Q: A tryptophan on a strand sits in the binding site of this target, an SRPBCC domain-containing protein from Enterococcus.

Target: MKEKLALVDGTLHAEFWLEINASPEKVWTFLTETDKLAQWFPELQAGEISADGYMKFVMPEINLTMAIQAFQLGEKLAYQWDSGQVTFDILADKQTILHFSEELPPQFPQKHRDVAGWSIVLRRLKNAIEGQPVDFSNVGHAEAEQKFGKQLAAFESTK

Starting 63-residue minibinder: MDNDNIDEDKVSSVGISLLFAVIYRLVKELLAMGGKDKDLIERIIKLVELYDKYDEKFKKQQQ

Predicted structure:
């Protein structure tokens, strides 16, 4: 999984590229159907899947609506991530590539922890789509959090 | 009893991170309003309790 991190005017940009051994159409269903979302990210649910639609983040006692901010059927899905945004792009040239990007503005707290979490659940997404076992144990998150924390600290000499 | 309440065991690290960000933003909104919105205070308290529960559980799962 290729990864890229950059800090621009206090906004953290994180990108991940995953090669997915599945059709673009199958990848799309795992981003947009609640039963399939639950296989890699149980708190996520599909709302109305359209340009004016939304996703939901659901836990006991909380149900957040996250507006869809960019939409191209079968190709692009972007939605609110609190004060930030996440974007999924499905690229299907010779191989299915899932391009994930995240933008976290200056006011978003503990940005490196959020990026680390996405690095873990994106591997779950790949395994779920490819019919491989999904490990929900969060093993490896502390190491990822430390890695991205060091990178973020290097960008922020005065924070 | 029905295990439909196993959402606690499904909560991901990125889900906990998003919950923290929501709490943080709501606290800043409360402060901007002069700290006097009782319904917002109660909502924040409940979200903090939820966060503490899942963050403790998540840290325990990492050993």
């Amino acid at each position: 999984m290729k990864e890229k991190l950059a800090l621009v005017d206090g906004t953290l940009h994180a990108e991940f590229w995953l090669e997915i051994n599945a059709s673009p159409e199958k990848v799309w269903t795992f981003l947009t159907e609640t039963d399939k979302l639950a296989q890699w990210f149980p708190e996520l649910q599909a709302g109305e899947i359209s340009a004016d639609g939304y996703m939901k983040f659901v836990m006991p006692e909380i149900n957040l609506t996250m507006a869809i901010q960019a939409f191209q059927l079968g190709e692009k899905l972007a939605y609110q991530w609190d004060s930030g945004q996440v974007t999924f792009d499905i690229l299907a040239d010779k191989q299915t590539i899932l391009h994930f990007s995240e933008e976290l503005p200056p006011q978003f707290p503990q940005k490196h922890r959020d990026v680390a979490g996405w690095s873990i659940v994106l591997r779950r997404l790949k395994n779920a789509i490819e019919g491989q076992p999904v490990d929900f144990s969060n093993v490896g998150h502390a190491e990822a959090e430390q890695k991205f924390g060091k990178q973020l600290a290097a960008f922020e000499s005065t924070k | 009893m029905d295990n439909d309440n196993i959402d606690e065991d499904k909560v991901s690290s990125v889900g906990i991170s998003l919950l923290f960000a929501v709490i943080y933003r709501l606290v800043k909104e409360l402060l901007a309003m002069g700290g006097k919105d009782k319904d917002l205070i109660e909502r924040i308290i409940k979200l903090v309790e939820l966060y503490d529960k899942y963050d403790e559980k998540f840290k325990k799962q990492q050993q």

How are swaps in the binder judged?

A: Structures and outcomes alike are computed, not measured, with each swap's effect deduced from how a model rates the interface. Every variant is compared with the parent, the best design so far.

Q: Binder Tyr54, on helix 2, rests against target Met59. What does p.Tyr54Trp do?

A: It is predicted to be tolerated, and the parent stays. The larger ring also reaches target Pro60, but binder Val11 and Leu50 lose Met59, so the changes may cancel.

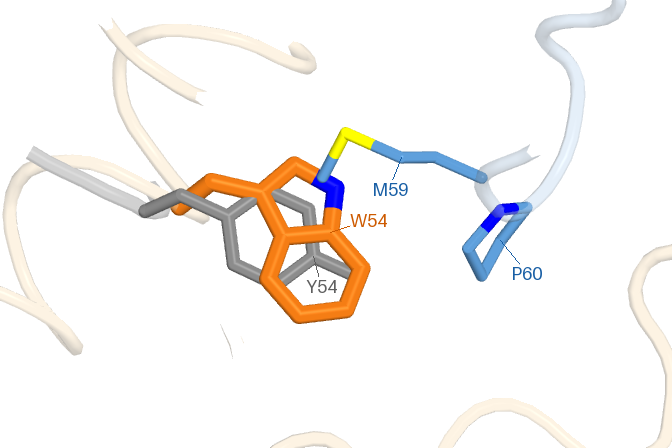
The p.Tyr54Trp swap, with the old side chain gray, the new one orange, and target Met59 and Pro60 blue. In every panel, a dashed line is a polar contact in that particular model; a bond that most other predictions lack is treated as absent in the text.

Q: Binder Ile6, in the opening loop, has no steady target contact. What about p.Ile6Tyr?

A: A predicted gain makes this the parent. Tyrosine lies against target Pro42, Glu43, Met59 and Pro60 and hydrogen-bonds to Glu43. Its broad ring and polar tip probably help anchor the loop on this mixed surface.

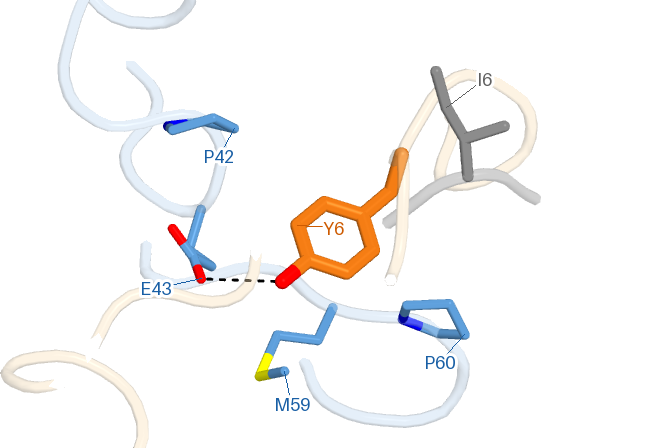
The p.Ile6Tyr swap by target Pro42, Glu43, Met59 and Pro60, with the old binder overlaid on the new pose.

Q: Binder Ser12 hydrogen-bonds to target Glu43 through backbone and side chain, Ser13 bonds to target His141, and Phe58 touches target Asn138 and His141. How do p.Ser12Gly, p.Ser13Val and p.Phe58His fare together?

A: They are predicted to be damaging and are dropped. Val13 meets target Gly117, Ile120, Asn138 and His141, and His58 bonds to His141. Both serine hydroxyl bonds disappear, which may explain the loss, though no swap is isolated.

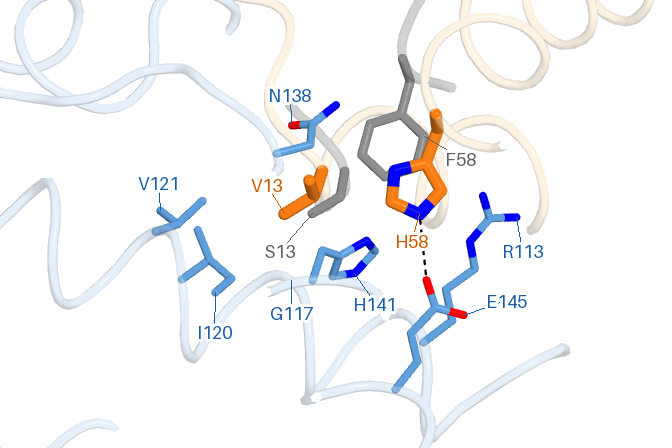
The p.Ser13Val and p.Phe58His swaps near target Gly117, Ile120, Asn138 and His141.

Q: Binder Lys46, on helix 2, forms a salt bridge with target Glu61. And p.Lys46Arg?

A: The prediction is neutral, so lysine stays. Arginine carries the same charge and keeps the bridge.

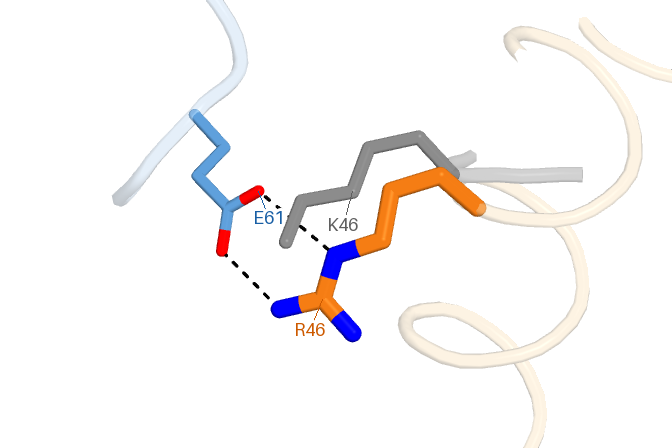
The p.Lys46Arg swap beside target Glu61.

Q: Binder Val11, in the loop, hydrogen-bonds to target Asn138 through its backbone. What follows from p.Val11Ile?

A: No predicted change, and no new parent. The bond survives, presumably because it does not involve the side chain.

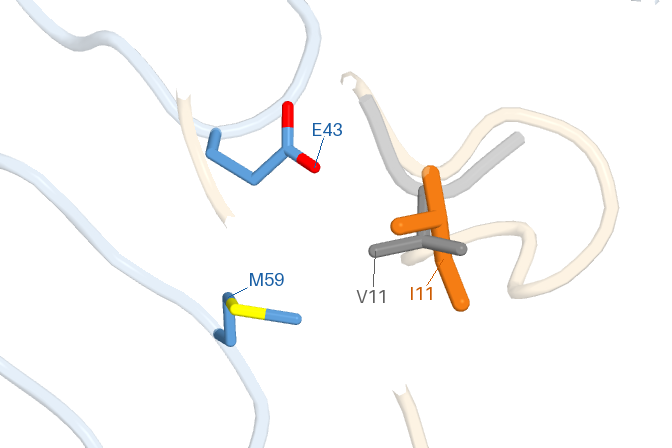
The p.Val11Ile swap near target Glu43 and Met59.

Q: Binder Gln62, in the tail, touches target Asn138. What about p.Gln62Asn?

A: This is predicted to be tolerated, leaving the parent in place. The shorter amide still reaches Asn138.

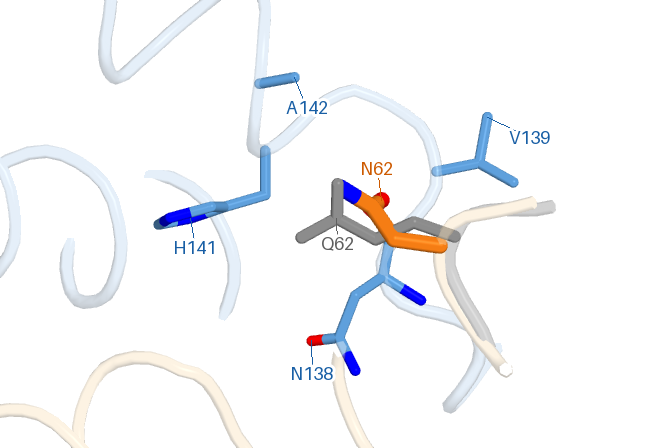
The p.Gln62Asn swap near target Asn138, Val139 and His141.

Q: Binder Glu56, on helix 2, has no lasting target contact. How does p.Glu56Lys fare?

A: The model is indifferent, and glutamate stays. Lysine finds no partner either, so the reversed charge likely lies too far away to matter.

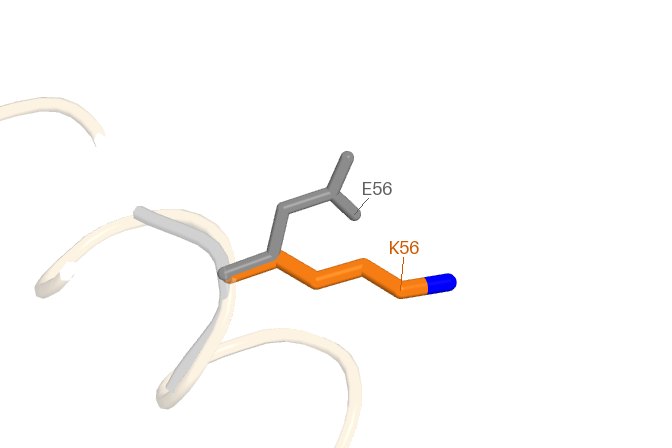
The p.Glu56Lys swap, with no target residue close enough to draw.

Q: Binder Arg43, on helix 2, grazes target Leu64. What does p.Arg43Glu do?

A: It is predicted to be tolerated and is not kept. Glutamate makes no steady contact, and binder Lys46 loses its bridge to target Glu61, suggesting that bridge contributes little.

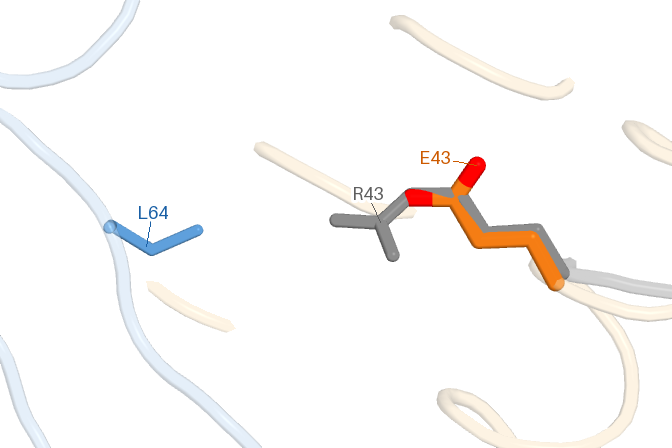
The p.Arg43Glu swap near target Leu64.

Q: Binder Asp2, in the opening loop, only brushes target Gln45. And p.Asp2Asn?

A: Neither gain nor loss is predicted, so the parent stands. Asparagine brushes target Val58 instead, trading one marginal contact for another.

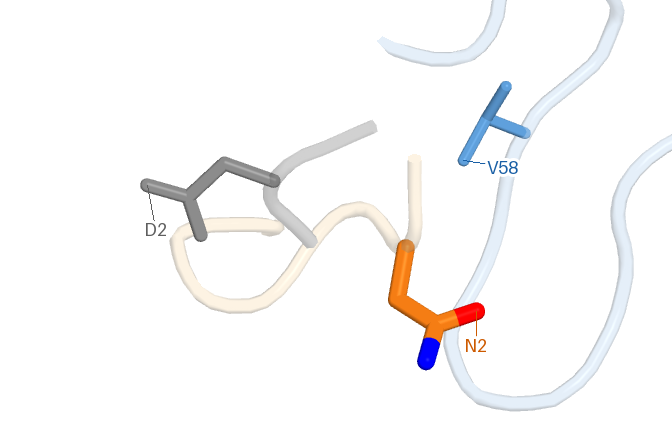
The p.Asp2Asn swap near target Val58, with the old binder overlaid on the new pose.

Q: Binder Glu8 skims target Pro60, while Lys46 pairs with target Glu61 and Gln62 touches target Asn138. What of p.Glu8Ile, p.Lys46Arg and p.Gln62Asn combined?

A: The set is predicted to be tolerated, without replacing the parent. Ile8 finds no steady partner, Arg46 keeps the bridge, and Asn62 grazes target Asn138 and His141. These positions appear peripheral.

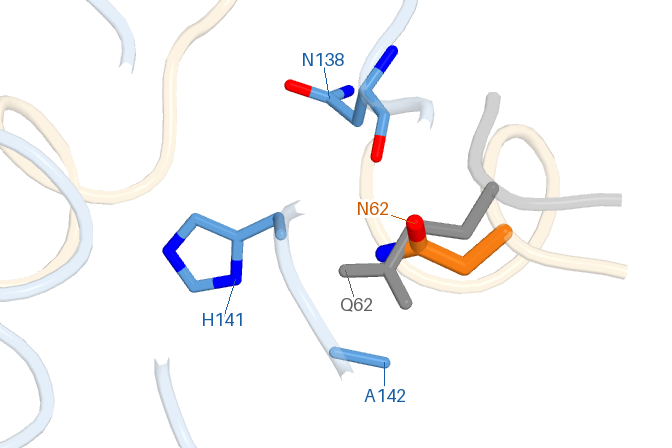
The p.Gln62Asn swap near target Asn138, His141 and Ala142.

Q: On helix 1, binder Val14 nestles among target Phe41, Trp81, Gly117, Trp118 and Val121, and Leu18 meets target Phe57, Trp81 and Asp82. Lys46 has its bridge. How do p.Val14Pro, p.Leu18Trp and p.Lys46Asn fare?

A: Together they are predicted to be neutral, and the parent remains. Pro14 keeps valine's partners, plausibly because it is also compact and nonpolar and a helix's first turn accepts proline. Trp18 adds target Leu64 and Met66, while Asn46 loses the bridge. Opposing effects could be hidden here.

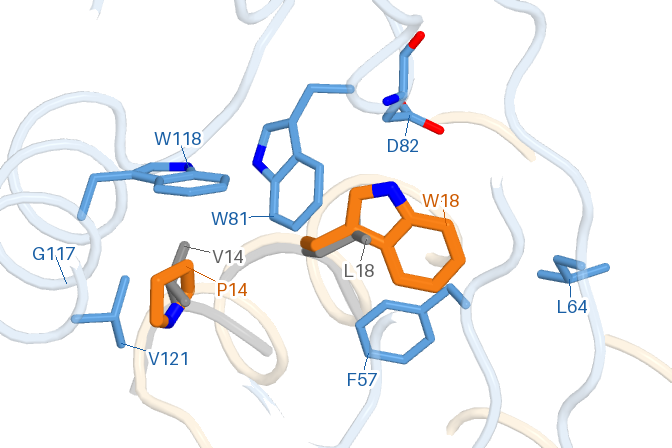
The p.Val14Pro and p.Leu18Trp swaps among target Phe57, Leu64, Trp81, Trp118 and Val121.

Q: Binder Leu50 touches target Ile62, Phe58 lies against target Asn138 and His141, and Gln61 hydrogen-bonds to Asn138. What about p.Leu50Phe, p.Phe58Trp and p.Gln61Pro?

A: The trio is predicted to be advantageous and becomes the parent. Phe50 covers target Met59, Pro60 and Glu61, Trp58 spans target Arg113 and His141, and Pro61 has no steady contact. Broader aromatic packing may be responsible, but the credit cannot be divided. Binder Tyr6 gives up target Pro42 and Glu43, so those contacts seem dispensable.

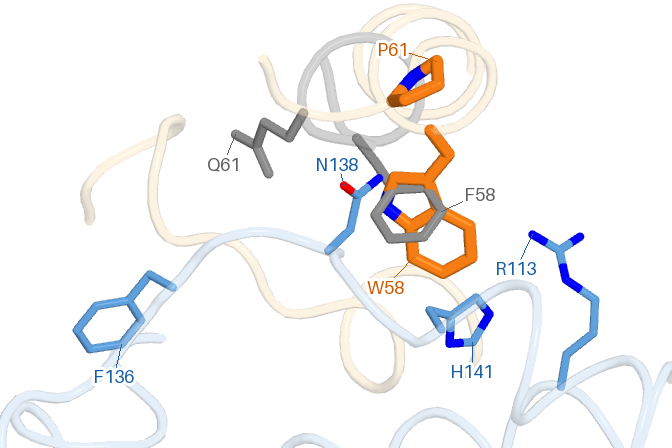
The p.Phe58Trp and p.Gln61Pro swaps near target Arg113, Asn138 and His141.

Q: Binder Gly15, on helix 1, grazes target Phe41, Glu43 and Phe57. Binder Arg43 now has no steady contact, and Gln62 touches target Ser137 and Val139. What comes of p.Gly15Ala, p.Arg43His and p.Gln62Asn?

A: A predicted loss, so none is kept. Ala15 presses on target Glu43 and Phe57, His43 bonds to target Glu61's backbone, and Asn62 loses contact. Binder Asp2 and Asn3 lose their bonds to target Gln45. The added methyl may crowd the site, but it is not tested alone.

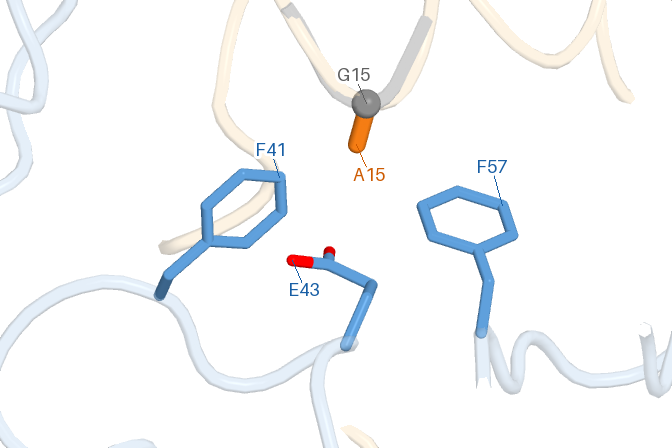
The p.Gly15Ala swap by target Phe41, Glu43 and Phe57.

Q: Binder Val22, on helix 1, sits against target Ile62 and Leu64. And p.Val22Ile?

A: It is predicted to be severely damaging, and valine stays. Isoleucine also reaches target Phe57, but binder Leu18 loses target Leu64, Phe50 loses target Glu61, and Ser12 loses its side-chain bond to target Glu43. One extra carbon in a snug spot probably unseats the binder.

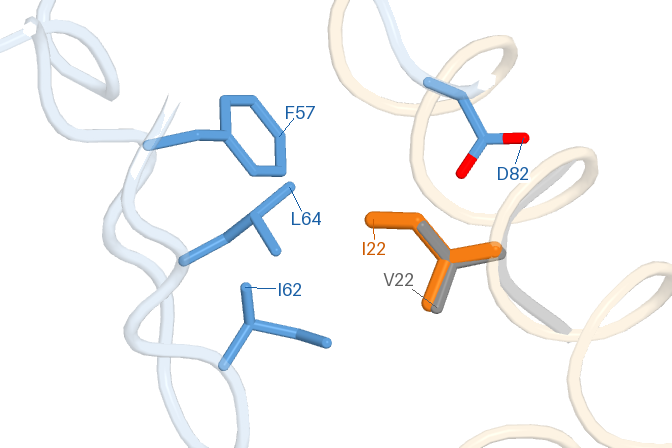
The p.Val22Ile swap among target Phe57, Ile62 and Leu64.

Q: Binder Trp58 lies against target Arg113 and His141. What does p.Trp58Ile do?

A: The model predicts a loss, so tryptophan remains. Isoleucine touches target Asn138 and His141 but misses Arg113. A broad, flat ring likely suits the flat ends of arginine and histidine better than a branched chain does.

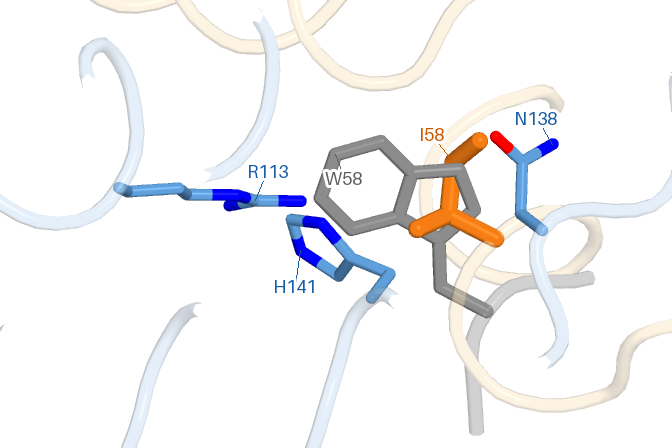
The p.Trp58Ile swap near target Arg113, Asn138 and His141.

Q: Binder Ser12 bonds to target Glu43, Phe20 rests on target Pro109 and Gln110, and Lys60 skims target Asn138. How do p.Ser12Tyr, p.Phe20Gln and p.Lys60Asn fare?

A: A large predicted loss leaves the parent standing. Tyr12 abandons Glu43 for target His141, Gln20 keeps only Gln110, and Asn60 has no steady contact. Losing the serine's bonds, the ring against proline, or both could account for it.

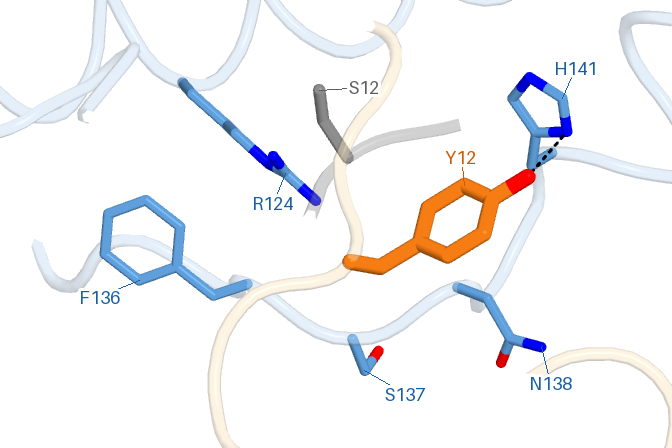
The p.Ser12Tyr swap near target Arg124, Asn138 and His141, with the old binder overlaid on the new pose.

Q: In this parent, binder Gln62 touches target Ser137 and Val139. What does p.Gln62Asn do alone?

A: It is predicted to be tolerated, and glutamine stays. Asparagine loses both contacts, so they probably count for little.

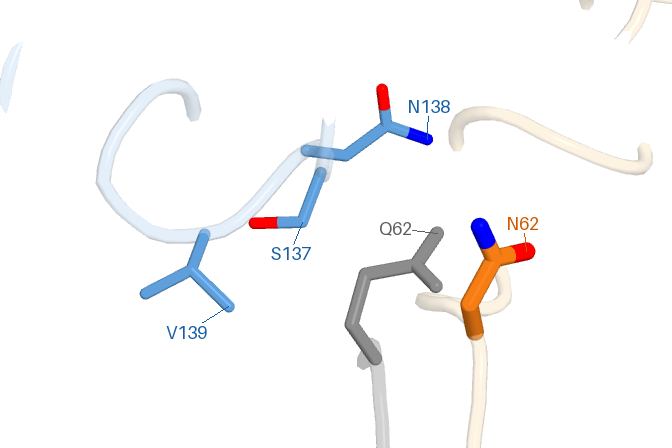
The p.Gln62Asn swap near target Ser137, Asn138 and Val139.

Q: Binder Tyr6 lies on target Met59 and Pro60, Ser12 bonds to target Glu43, and Gln62 has the same tail contacts. What about p.Tyr6Trp, p.Ser12Asp and p.Gln62Ser?

A: They are predicted to be damaging and are set aside. Trp6 keeps both partners, and Ser62 grazes target Asn138. Asp12 touches target Val121 but puts a negative charge beside Glu43 in place of hydrogen bonds. Repulsion is a likely cause, though it is not isolated.

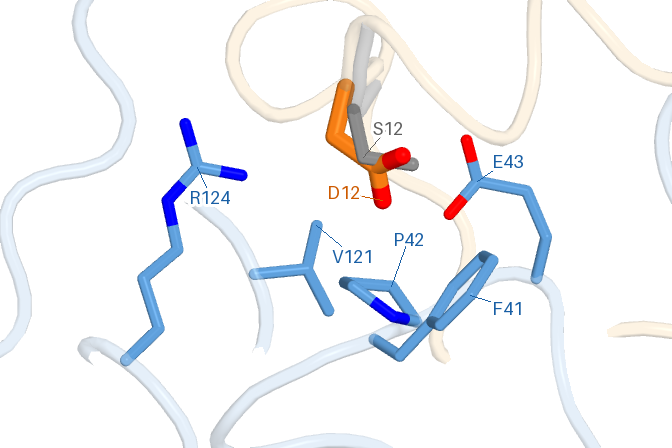
The p.Ser12Asp swap near target Glu43, Val121 and Arg124.

Q: Which design is best overall?

A: The one carrying p.Ile6Tyr, p.Leu50Phe, p.Phe58Trp and p.Gln61Pro. It is predicted to improve on the start, and its interface is modelled with confidence.

Final binder: MDNDNYDEDKVSSVGISLLFAVIYRLVKELLAMGGKDKDLIERIIKLVEFYDKYDEKWKKPQQ

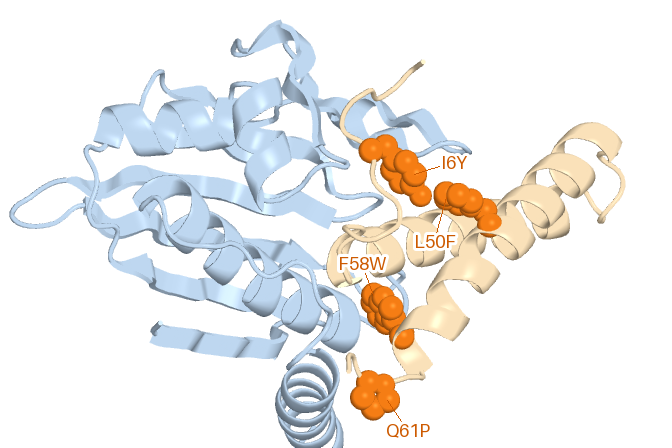
The final complex, with the target pale blue, the binder pale orange and the changed side chains as orange spheres.

Q: What does this target want from a binder?

A: The predictions favor nonpolar side chains on helix 1: a compact one at binder position 14 by target Trp81 and Trp118, leucine or possibly something larger at 18, and valine at 22. Binder Ser17 and Arg25 supply polar links to target Asp114 and Asp82, though neither is varied. Around this core, the predictions favor aromatic rings at binder positions 6 and 50 over target Met59 and Pro60, and tryptophan at 58 against target Arg113 and His141.

They also favor keeping binder Ser12 for target Glu43, since every replacement comes with a predicted loss, although always alongside other swaps. Evidence for keeping binder Gly15 and Phe20 is thinner. The main things to avoid are extra bulk at 22, a branched chain in place of the ring at 58, and probably bulk or negative charge at 12.